Mutating a nanobody against a Kitasatospora CARDB domain-containing protein

The starting design is a nanobody (VHH) with no reliable predicted position on its target, a CARDB domain-containing protein from Kitasatospora. Nothing here is measured in a lab: the structures and the effect of each change all come from computation.

Target, possibly one domain of the full protein: MLATLDTGGNALGDVVITGVPRARTGGLHAVVVTITNTGLDTASYAVQVDFTDTSGKTVDSAVVGAERLPAGEQAQPVAFSRAPADQTLLPVVVKAVRF

Starting binder: QVQLQESGGGLVQPGGSLRLSCAASGRPLSHYIVGWFRQAPGKGREFVASIFDIVGYTDYTDSVKGRFTISRDNAKNTMYLQMNNLKPEDTATYYCARARPIQLSRDPADYDHWGQGTQVTVSS

Structure prediction before any mutation:
């Protein structure tokens, strides 16, 4: 098993990202990562967001999450990239793990 | 009383190798972003490397890429930093640290638990 310790499930269905206009972030690329625990138990979440260029190449990555999120509750951490503000980047959730 | 404890520092010749260990008590390190920082005299703490196993993420500062490898052993709740091809500029006190939220960061201010440090000296 390479690199991945997936002791929980694929949690992409619990995650939605919403872009933040760069004027509001002072020029940083950013997304709000809305995590909803749709399960029956308290769980933690980790979400990897890649910021890709127009060719699909990953320029930067961020990891955010929620620790011990109660069933039915949401968390909205913000994922940032430090890539230059004038570069067009497309955020993509590449991994979400519930654990 | 101690939550993070480094070991494995020492004196080594240029080109040599050392492996640092960071033993933790309490919650599993795999649930946290954990990392290594270093501090040379008169300087601030500099990010070296970090790991977050849940998503399989590792990050390294440019000056150590290809020479240093961060890893961990879940059964021992211990993080490691394998340092190869050591150079005099790697001389510093090395600290292990655990990030407060689940959030990737190279900024020491985002880490809320720190070890006491272990000295690495690279000298002819």
């Amino acid at each position: 098993m390479l690199a991945t310790l997936d002791t929980g499930g694929n949690a992409l269905g619990d995650v939605v990202i919403t872009g933040v206009p760069r004027a509001r972030t002072g020029g940083l690329h950013a997304v709000v990562v809305t995590i909803t625990n749709t399960g029956l138990d308290t769980a933690s979440y980790a979400v990897q967001v890649d910021f890709t260029d127009t060719s699909g190449k990953t320029v930067d990555s961020a990891v955010v999450g929620a620790e011990r999120l109660p069933a039915g509750e949401q968390a909205q951490p913000v994922a940032f990239s430090r890539a230059p503000a004038d570069q067009t980047l497309l955020p993509v959730v590449v991994k979400a793990v519930r654990f | 009383q101690v939550q993070l404890q480094e070991s494995g520092g020492g004196l080594v010749q240029p080109g040599g190798s050392l492996r640092l260990s960071c033993a933790a008590s309490g919650r599993p390190l795999s649930h946290y972003i954990v990392g290594w920082f270093r501090q040379a005299p008169g300087k601030g703490r500099e990010f070296v490397a970090s790991i977050f196993d849940i998503v399989g993420y590792t990050d390294y500062t440019d000056s150590v890429k290809g020479r240093f490898t961060i890893s961990r052993d879940n059964a021992k709740n211990t993080m490691y930093l394998q340092m190869n091809n050591l150079k005099p500029e790697d001389t510093a006190t090395y600290y292990c640290a655990r990030a407060r939220p689940i959030q990737l960061s190279r900024d020491p201010a985002d880490y809320d638990h720190w070890g006491q440090g272990t000295q690495v000296t690279v000298s002819s």

Residues are numbered sequentially along each chain, not by an antibody scheme. Every mutation is in the binder's CDR loops, and each variant is built from, and compared with, the best design so far.

1. Tyr32 to Ala removes an aromatic ring from CDR1, where it has no established target contact. This mutation is predicted to leave binding about as is. The binder's position stays uncertain, so little can be said about the ring's role, and the starting design is kept.

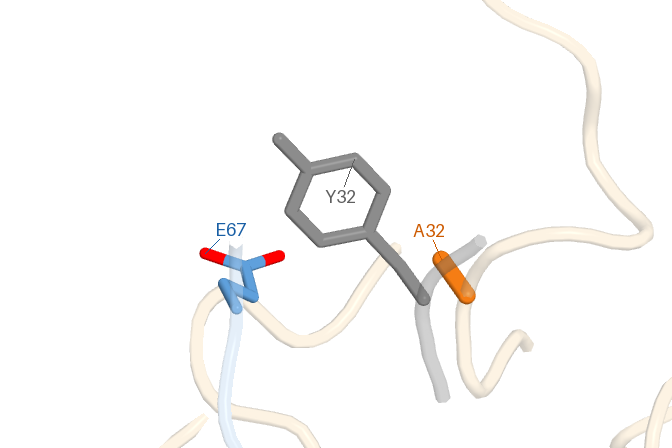
Binder Tyr32 to Ala with target Glu67, showing the old side chain in gray, the new one in orange and the target in blue. In every panel, a dashed line is a polar contact in that particular model; the text goes by what most predictions agree on, which may be fewer bonds.

2. Ile54 to Ala and Gly56 to Phe shift hydrophobic bulk along CDR2, between positions with no assigned partners. The pair appears to impair predicted binding and is dropped. No dependable pose emerges to show which mutation is responsible.

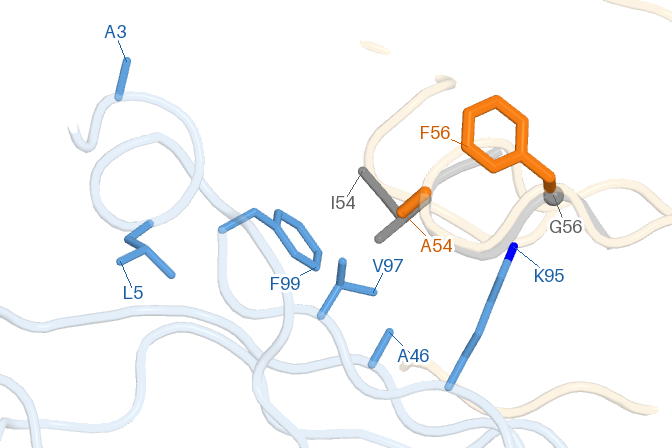
Binder Ile54 to Ala and Gly56 to Phe, with target Ala46, Lys95, Val97 and Phe99.

3. His31 to Ile makes CDR1 greasier, while Leu104 to Ile moves a side-chain branch in CDR3. Neither original residue has defined contacts. If you make both mutations, predicted binding goes down. The complex remains too uncertain to say why.

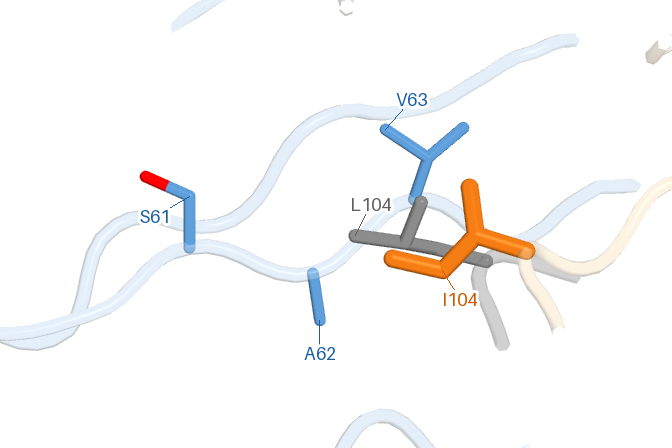
Binder Leu104 to Ile, with target Ser61, Ala62 and Val63.

4. Ile102 to Thr puts a smaller, polar side chain at a CDR3 position whose partners are unknown. The mutation weakens modelled binding. Hydrophobic surface may be useful here, though there is no trustworthy pose to support that inference.

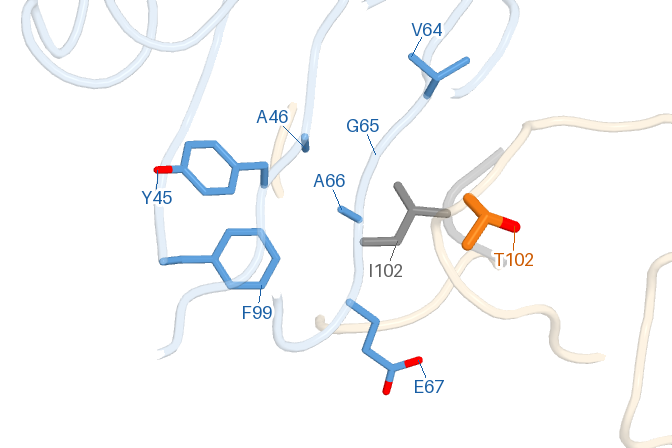
Binder Ile102 to Thr, with target Ala46, Gly65, Glu67 and Phe99.

5. Phe52 to Ile takes a ring out of CDR2, and Gln103 to Phe adds one to CDR3, both at sites without settled contacts. Together they appear to impair computed binding. The binder still cannot be placed reliably, leaving the cause open.

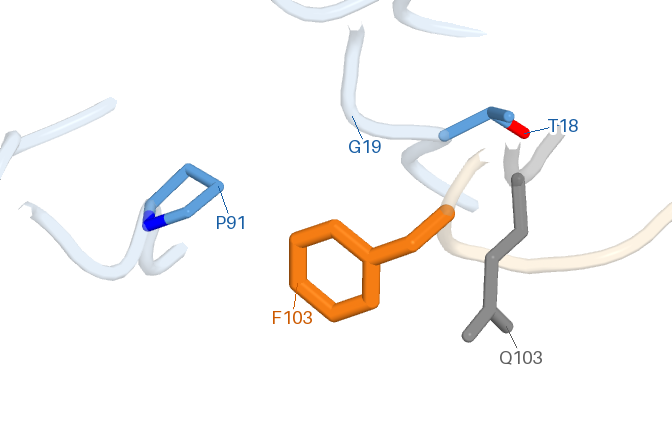
Binder Gln103 to Phe, with target Thr18, Gly19 and Pro91 and the old binder laid onto the new pose.

6. His31 to Lys and Leu104 to Arg add positive charge to CDR1 and CDR3, replacing residues with no known partners. With these in place, predicted binding goes down. No credible interface forms to explain the drop.

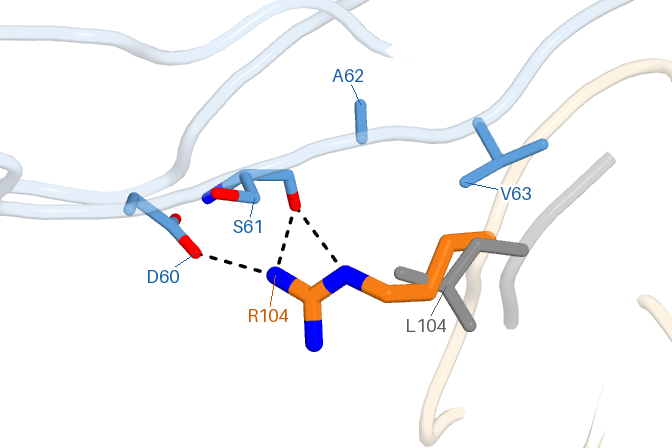
Binder Leu104 to Arg, with target Asp60, Ser61, Ala62 and Val63.

7. Phe52 to Thr swaps the CDR2 ring, whose contacts are undefined, for a small polar group. This is predicted to weaken binding. The pose is still unresolved, but both variants lacking this ring fare worse, which suggests it is useful.

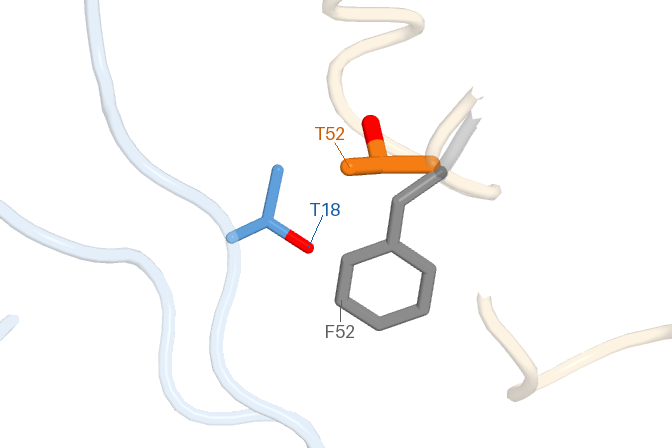
Binder Phe52 to Thr, with target Thr18 and the old binder laid onto the new pose.

8. Gln103 to Phe now comes alone, replacing a CDR3 amide with no assigned contact. It appears to impair modelled binding. Phenylalanine is therefore unfavorable here even with binder Phe52 intact, though no clear structure shows why. The starting design remains the best so far.

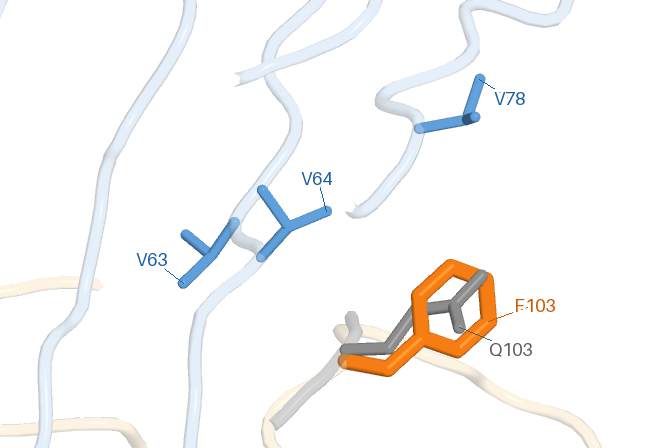
Binder Gln103 to Phe, with target Val63, Val64 and Val78.

9. Val55 to Leu lengthens a CDR2 side chain, and Arg106 to Tyr trades a CDR3 charge for a ring. Neither old residue has established partners. If you make both, predicted binding goes up, and they are carried forward. The binder now has a defined pose. Its Leu55 nestles against target Ala46, Gln48, Val63 and Lys95, with a backbone hydrogen bond to that lysine, while its Tyr106 rests on target Arg82. Leucine may reach the strand surface better, and tyrosine may relieve repulsion between two arginines, but their contributions cannot be separated.

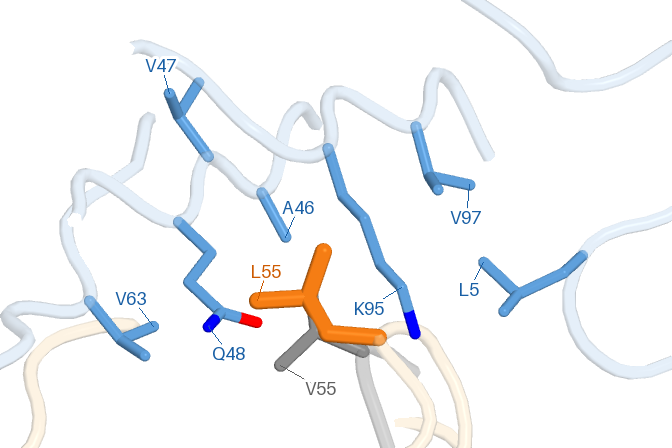
Binder Val55 to Leu, with target Ala46, Gln48, Val63 and Lys95.

10. Tyr57 to Phe removes the hydroxyl from a CDR2 ring lying against target Gln48 and Val63. It appears to improve predicted binding and is kept. Phe57 retains both contacts and adds target Ser61. A hydroxyl is costly to bury without a hydrogen-bond partner, so the plain ring may settle more easily onto these strands.

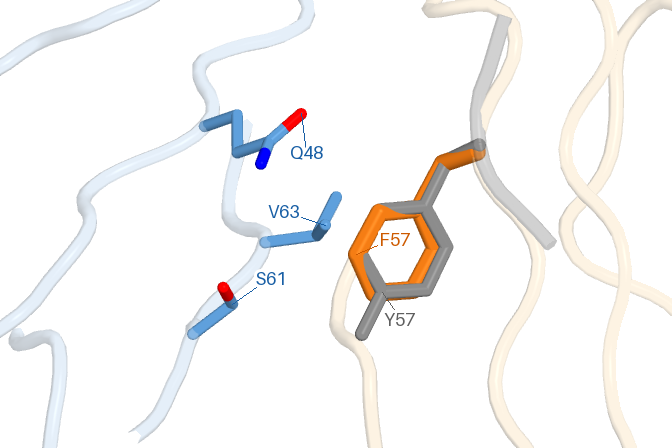
Binder Tyr57 to Phe, with target Gln48, Ser61 and Val63.

11. Ile54 to Val and Gly56 to Asp alter CDR2, where the isoleucine contacts target Val97 and Phe99 and the glycine grazes target Lys95. The pair strengthens modelled binding, giving a new best design so far. Val54 keeps the same hydrophobic partners, and Asp56 still only brushes the lysine. Charge attraction could help, but the contacts do not explain the gain.

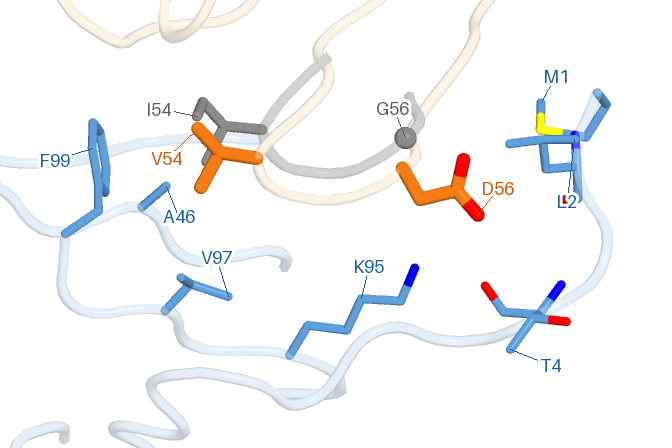
Binder Ile54 to Val and Gly56 to Asp, with target Lys95, Val97 and Phe99.

12. Gln103 to Ala and Leu104 to Trp change neighbors in CDR3. The glutamine lightly touches target Val63 and Val64, while the leucine packs against Val63 and shares a backbone hydrogen bond with it. With both mutations, predicted binding goes down sharply, and the variant is dropped. Ala103 has no lasting contact, and Trp104 meets target Val63 without the hydrogen bond. Binder Ile102 also loses its contact with target Ala46 and its backbone bond to target Gly65. The bulky indole may be levering the loop off the strand, although the alanine could contribute.

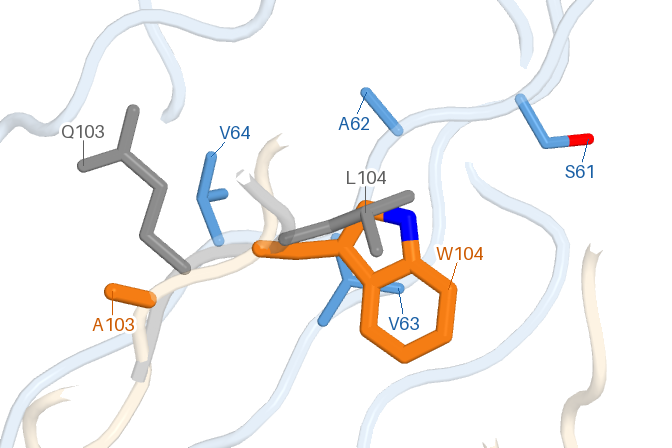
Binder Gln103 to Ala and Leu104 to Trp, with target Ser61, Ala62, Val63 and Val64.

13. Val54 to Ser changes the CDR2 residue resting on target Val97 and Phe99. Alongside it, Arg100 to Lys changes a CDR3 residue that forms a salt bridge with target Glu67, close to the positive target Arg68. The pair is predicted to weaken binding greatly and is not kept. Ser54 only skims its partners, and Lys100 holds no steady contact. A small polar serine probably covers that hydrophobic patch poorly, but neither mutation is tested alone.

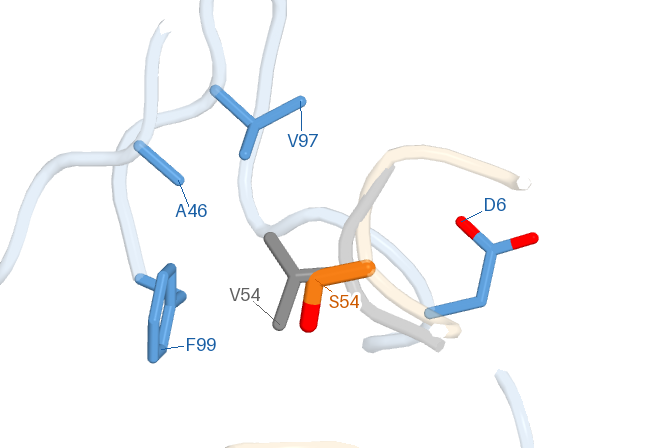
Binder Val54 to Ser, with target Asp6, Ala46, Val97 and Phe99.

14. Ile102 to Val and Tyr106 to Glu are both in CDR3. The isoleucine contacts target Ala46, Gly65 and Phe99 and bonds backbone to backbone with Gly65, while the tyrosine lies on target Arg82. These mutations appear to impair computed binding and are discarded. Val102 loses the Phe99 contact and the hydrogen bond, while Glu106 gains a salt bridge with Arg82. Exposed salt bridges often yield little because water competes for both charges, so this one may not repay the lost packing.

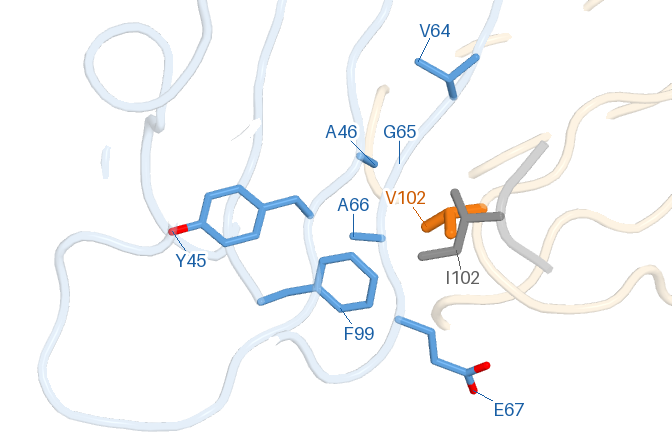
Binder Ile102 to Val, with target Ala46, Gly65, Glu67 and Phe99.

15. Leu55 to Phe and Phe57 to Glu replace CDR2 residues that share target Gln48 and Val63. The leucine also reaches target Ala46 and Lys95, and the phenylalanine target Ser61. If you make both, expected binding falls steeply, so neither is kept. The binder loses its defined pose. Crowding at 55 and a charge against hydrophobic surface at 57 are both plausible causes.

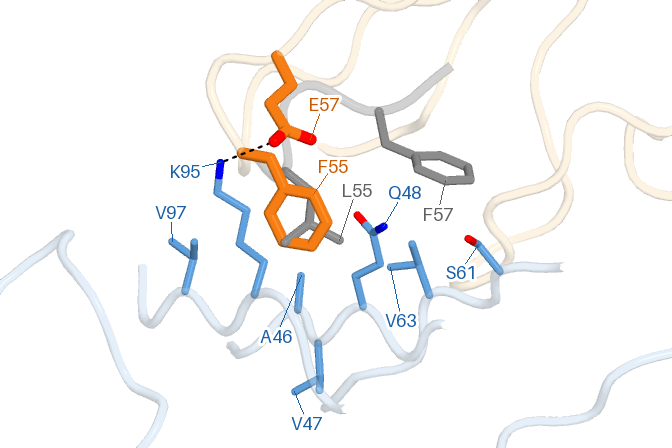
Binder Leu55 to Phe and Phe57 to Glu, with target Ala46, Gln48, Ser61, Val63 and Lys95.

16. Phe57 to Ser removes the ring covering target Gln48, Ser61 and Val63, and Arg100 to Pro removes the salt-bridge partner of target Glu67. The combination weakens modelled binding severely and is set aside. The complex can no longer be placed with confidence. Lost ring packing could be responsible, as could proline restricting the CDR3 backbone.

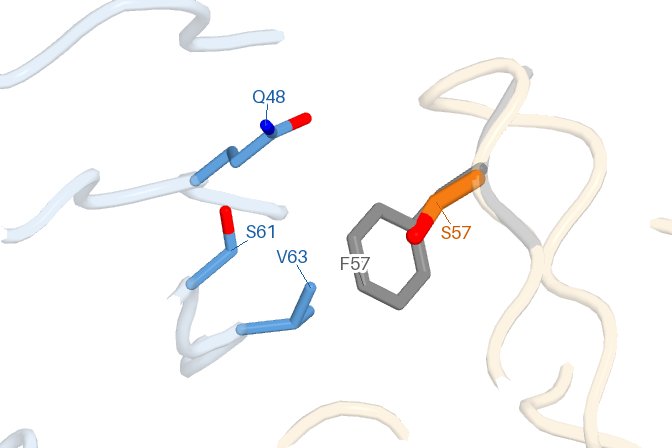
Binder Phe57 to Ser, with target Gln48, Ser61 and Val63.

17. Leu55 to Tyr and Leu104 to Tyr replace two leucines that both press on target Val63 and both make backbone hydrogen bonds to the target. The pair appears to impair predicted binding badly and is dropped. No reliable pose survives. As in variants 12 and 15, aromatic rings may fit poorly where leucine sits, though each case involves a second mutation.

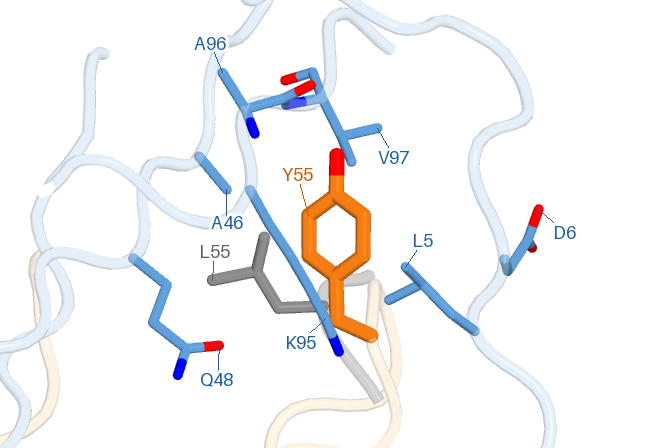
Binder Leu55 to Tyr, with target Ala46, Gln48, Lys95 and Val97 and the variant laid onto the earlier design's pose.

18. Leu104 to Gly and Tyr106 to Thr shrink the CDR3 residues lying on target Val63 and Arg82, respectively. With both, predicted binding goes down, and the best design so far stands. Each new residue makes only glancing contact with its partner, suggesting that too little side chain remains to cover the surface.

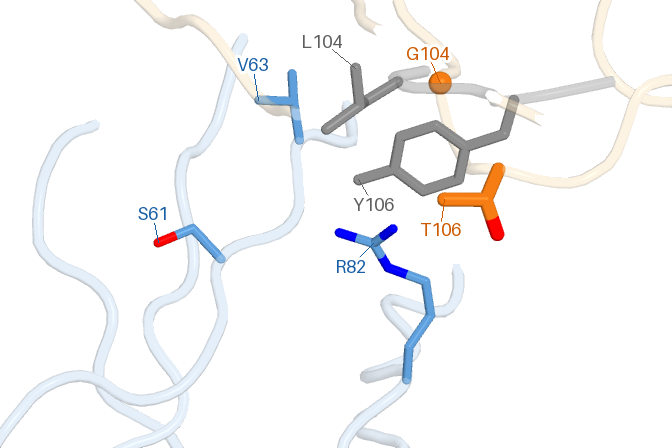
Binder Leu104 to Gly and Tyr106 to Thr, with target Ser61, Val63 and Arg82.

19. Thr58 to Ser trims a CDR2 residue with no consistent target contact, and Arg100 to Gly removes the side chain that pairs with target Glu67 near target Arg68. Together they are predicted to strengthen binding, and both are kept. Ser58 also lacks steady contact, and Gly100 just grazes Glu67, so the salt bridge seems dispensable. Glycine may ease repulsion from Arg68 or let the loop relax in a way lysine and proline would not, but an indirect effect of Ser58 is also possible.

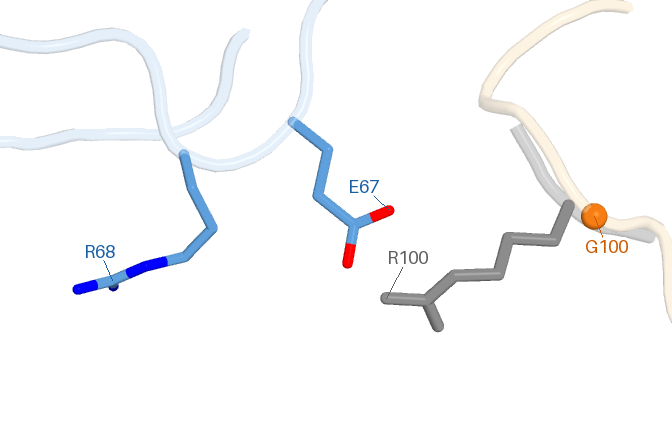
Binder Arg100 to Gly, with target Glu67 and Arg68.

The best design overall is variant 19, which has a confidently modelled interface and is predicted to bind far better than the start. It carries Ile54 to Val, Val55 to Leu, Gly56 to Asp, Tyr57 to Phe, Thr58 to Ser, Arg100 to Gly and Arg106 to Tyr.

Final binder: QVQLQESGGGLVQPGGSLRLSCAASGRPLSHYIVGWFRQAPGKGREFVASIFDVLDFSDYTDSVKGRFTISRDNAKNTMYLQMNNLKPEDTATYYCARAGPIQLSYDPADYDHWGQGTQVTVSS

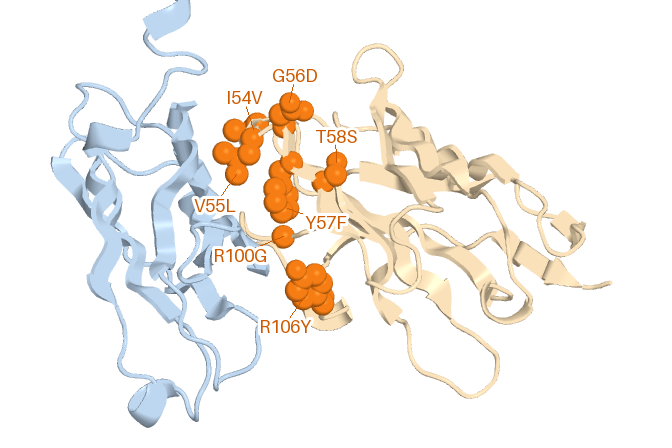
The whole final complex, with the target pale blue, the binder pale orange and side chains that differ from the start as orange spheres.

The predictions favor a binder that covers the target's strands with closely fitting hydrophobic side chains. In CDR2, that means phenylalanine at 52 over target Ala46 and Val63, a branched aliphatic residue at 54 against target Val97 and Phe99, and leucine at 55 spanning target Ala46, Gln48, Val63, Lys95 and Val97. At 57, over target Gln48, Ser61 and Val63, phenylalanine is preferred to tyrosine, the only gain traced to a single mutation. From CDR1, His31 adds contact with target Phe99.

In CDR3, the predictions favor Ile102 and Leu104, which combine side-chain packing with backbone hydrogen bonds to target Gly65 and Val63, respectively. Binder Tyr106 both lies against target Arg82 and hydrogen-bonds to it, while position 100 can do without a side chain.

The changes to avoid, mostly judged from paired mutations, are aromatic rings at binder positions 55 and 104, small polar residues at 52, 54 and 57, a negative charge at 57, and shorter side chains at 102, 104 and 106. In these models, keeping the packing and backbone pairing seems to matter more than having a salt bridge.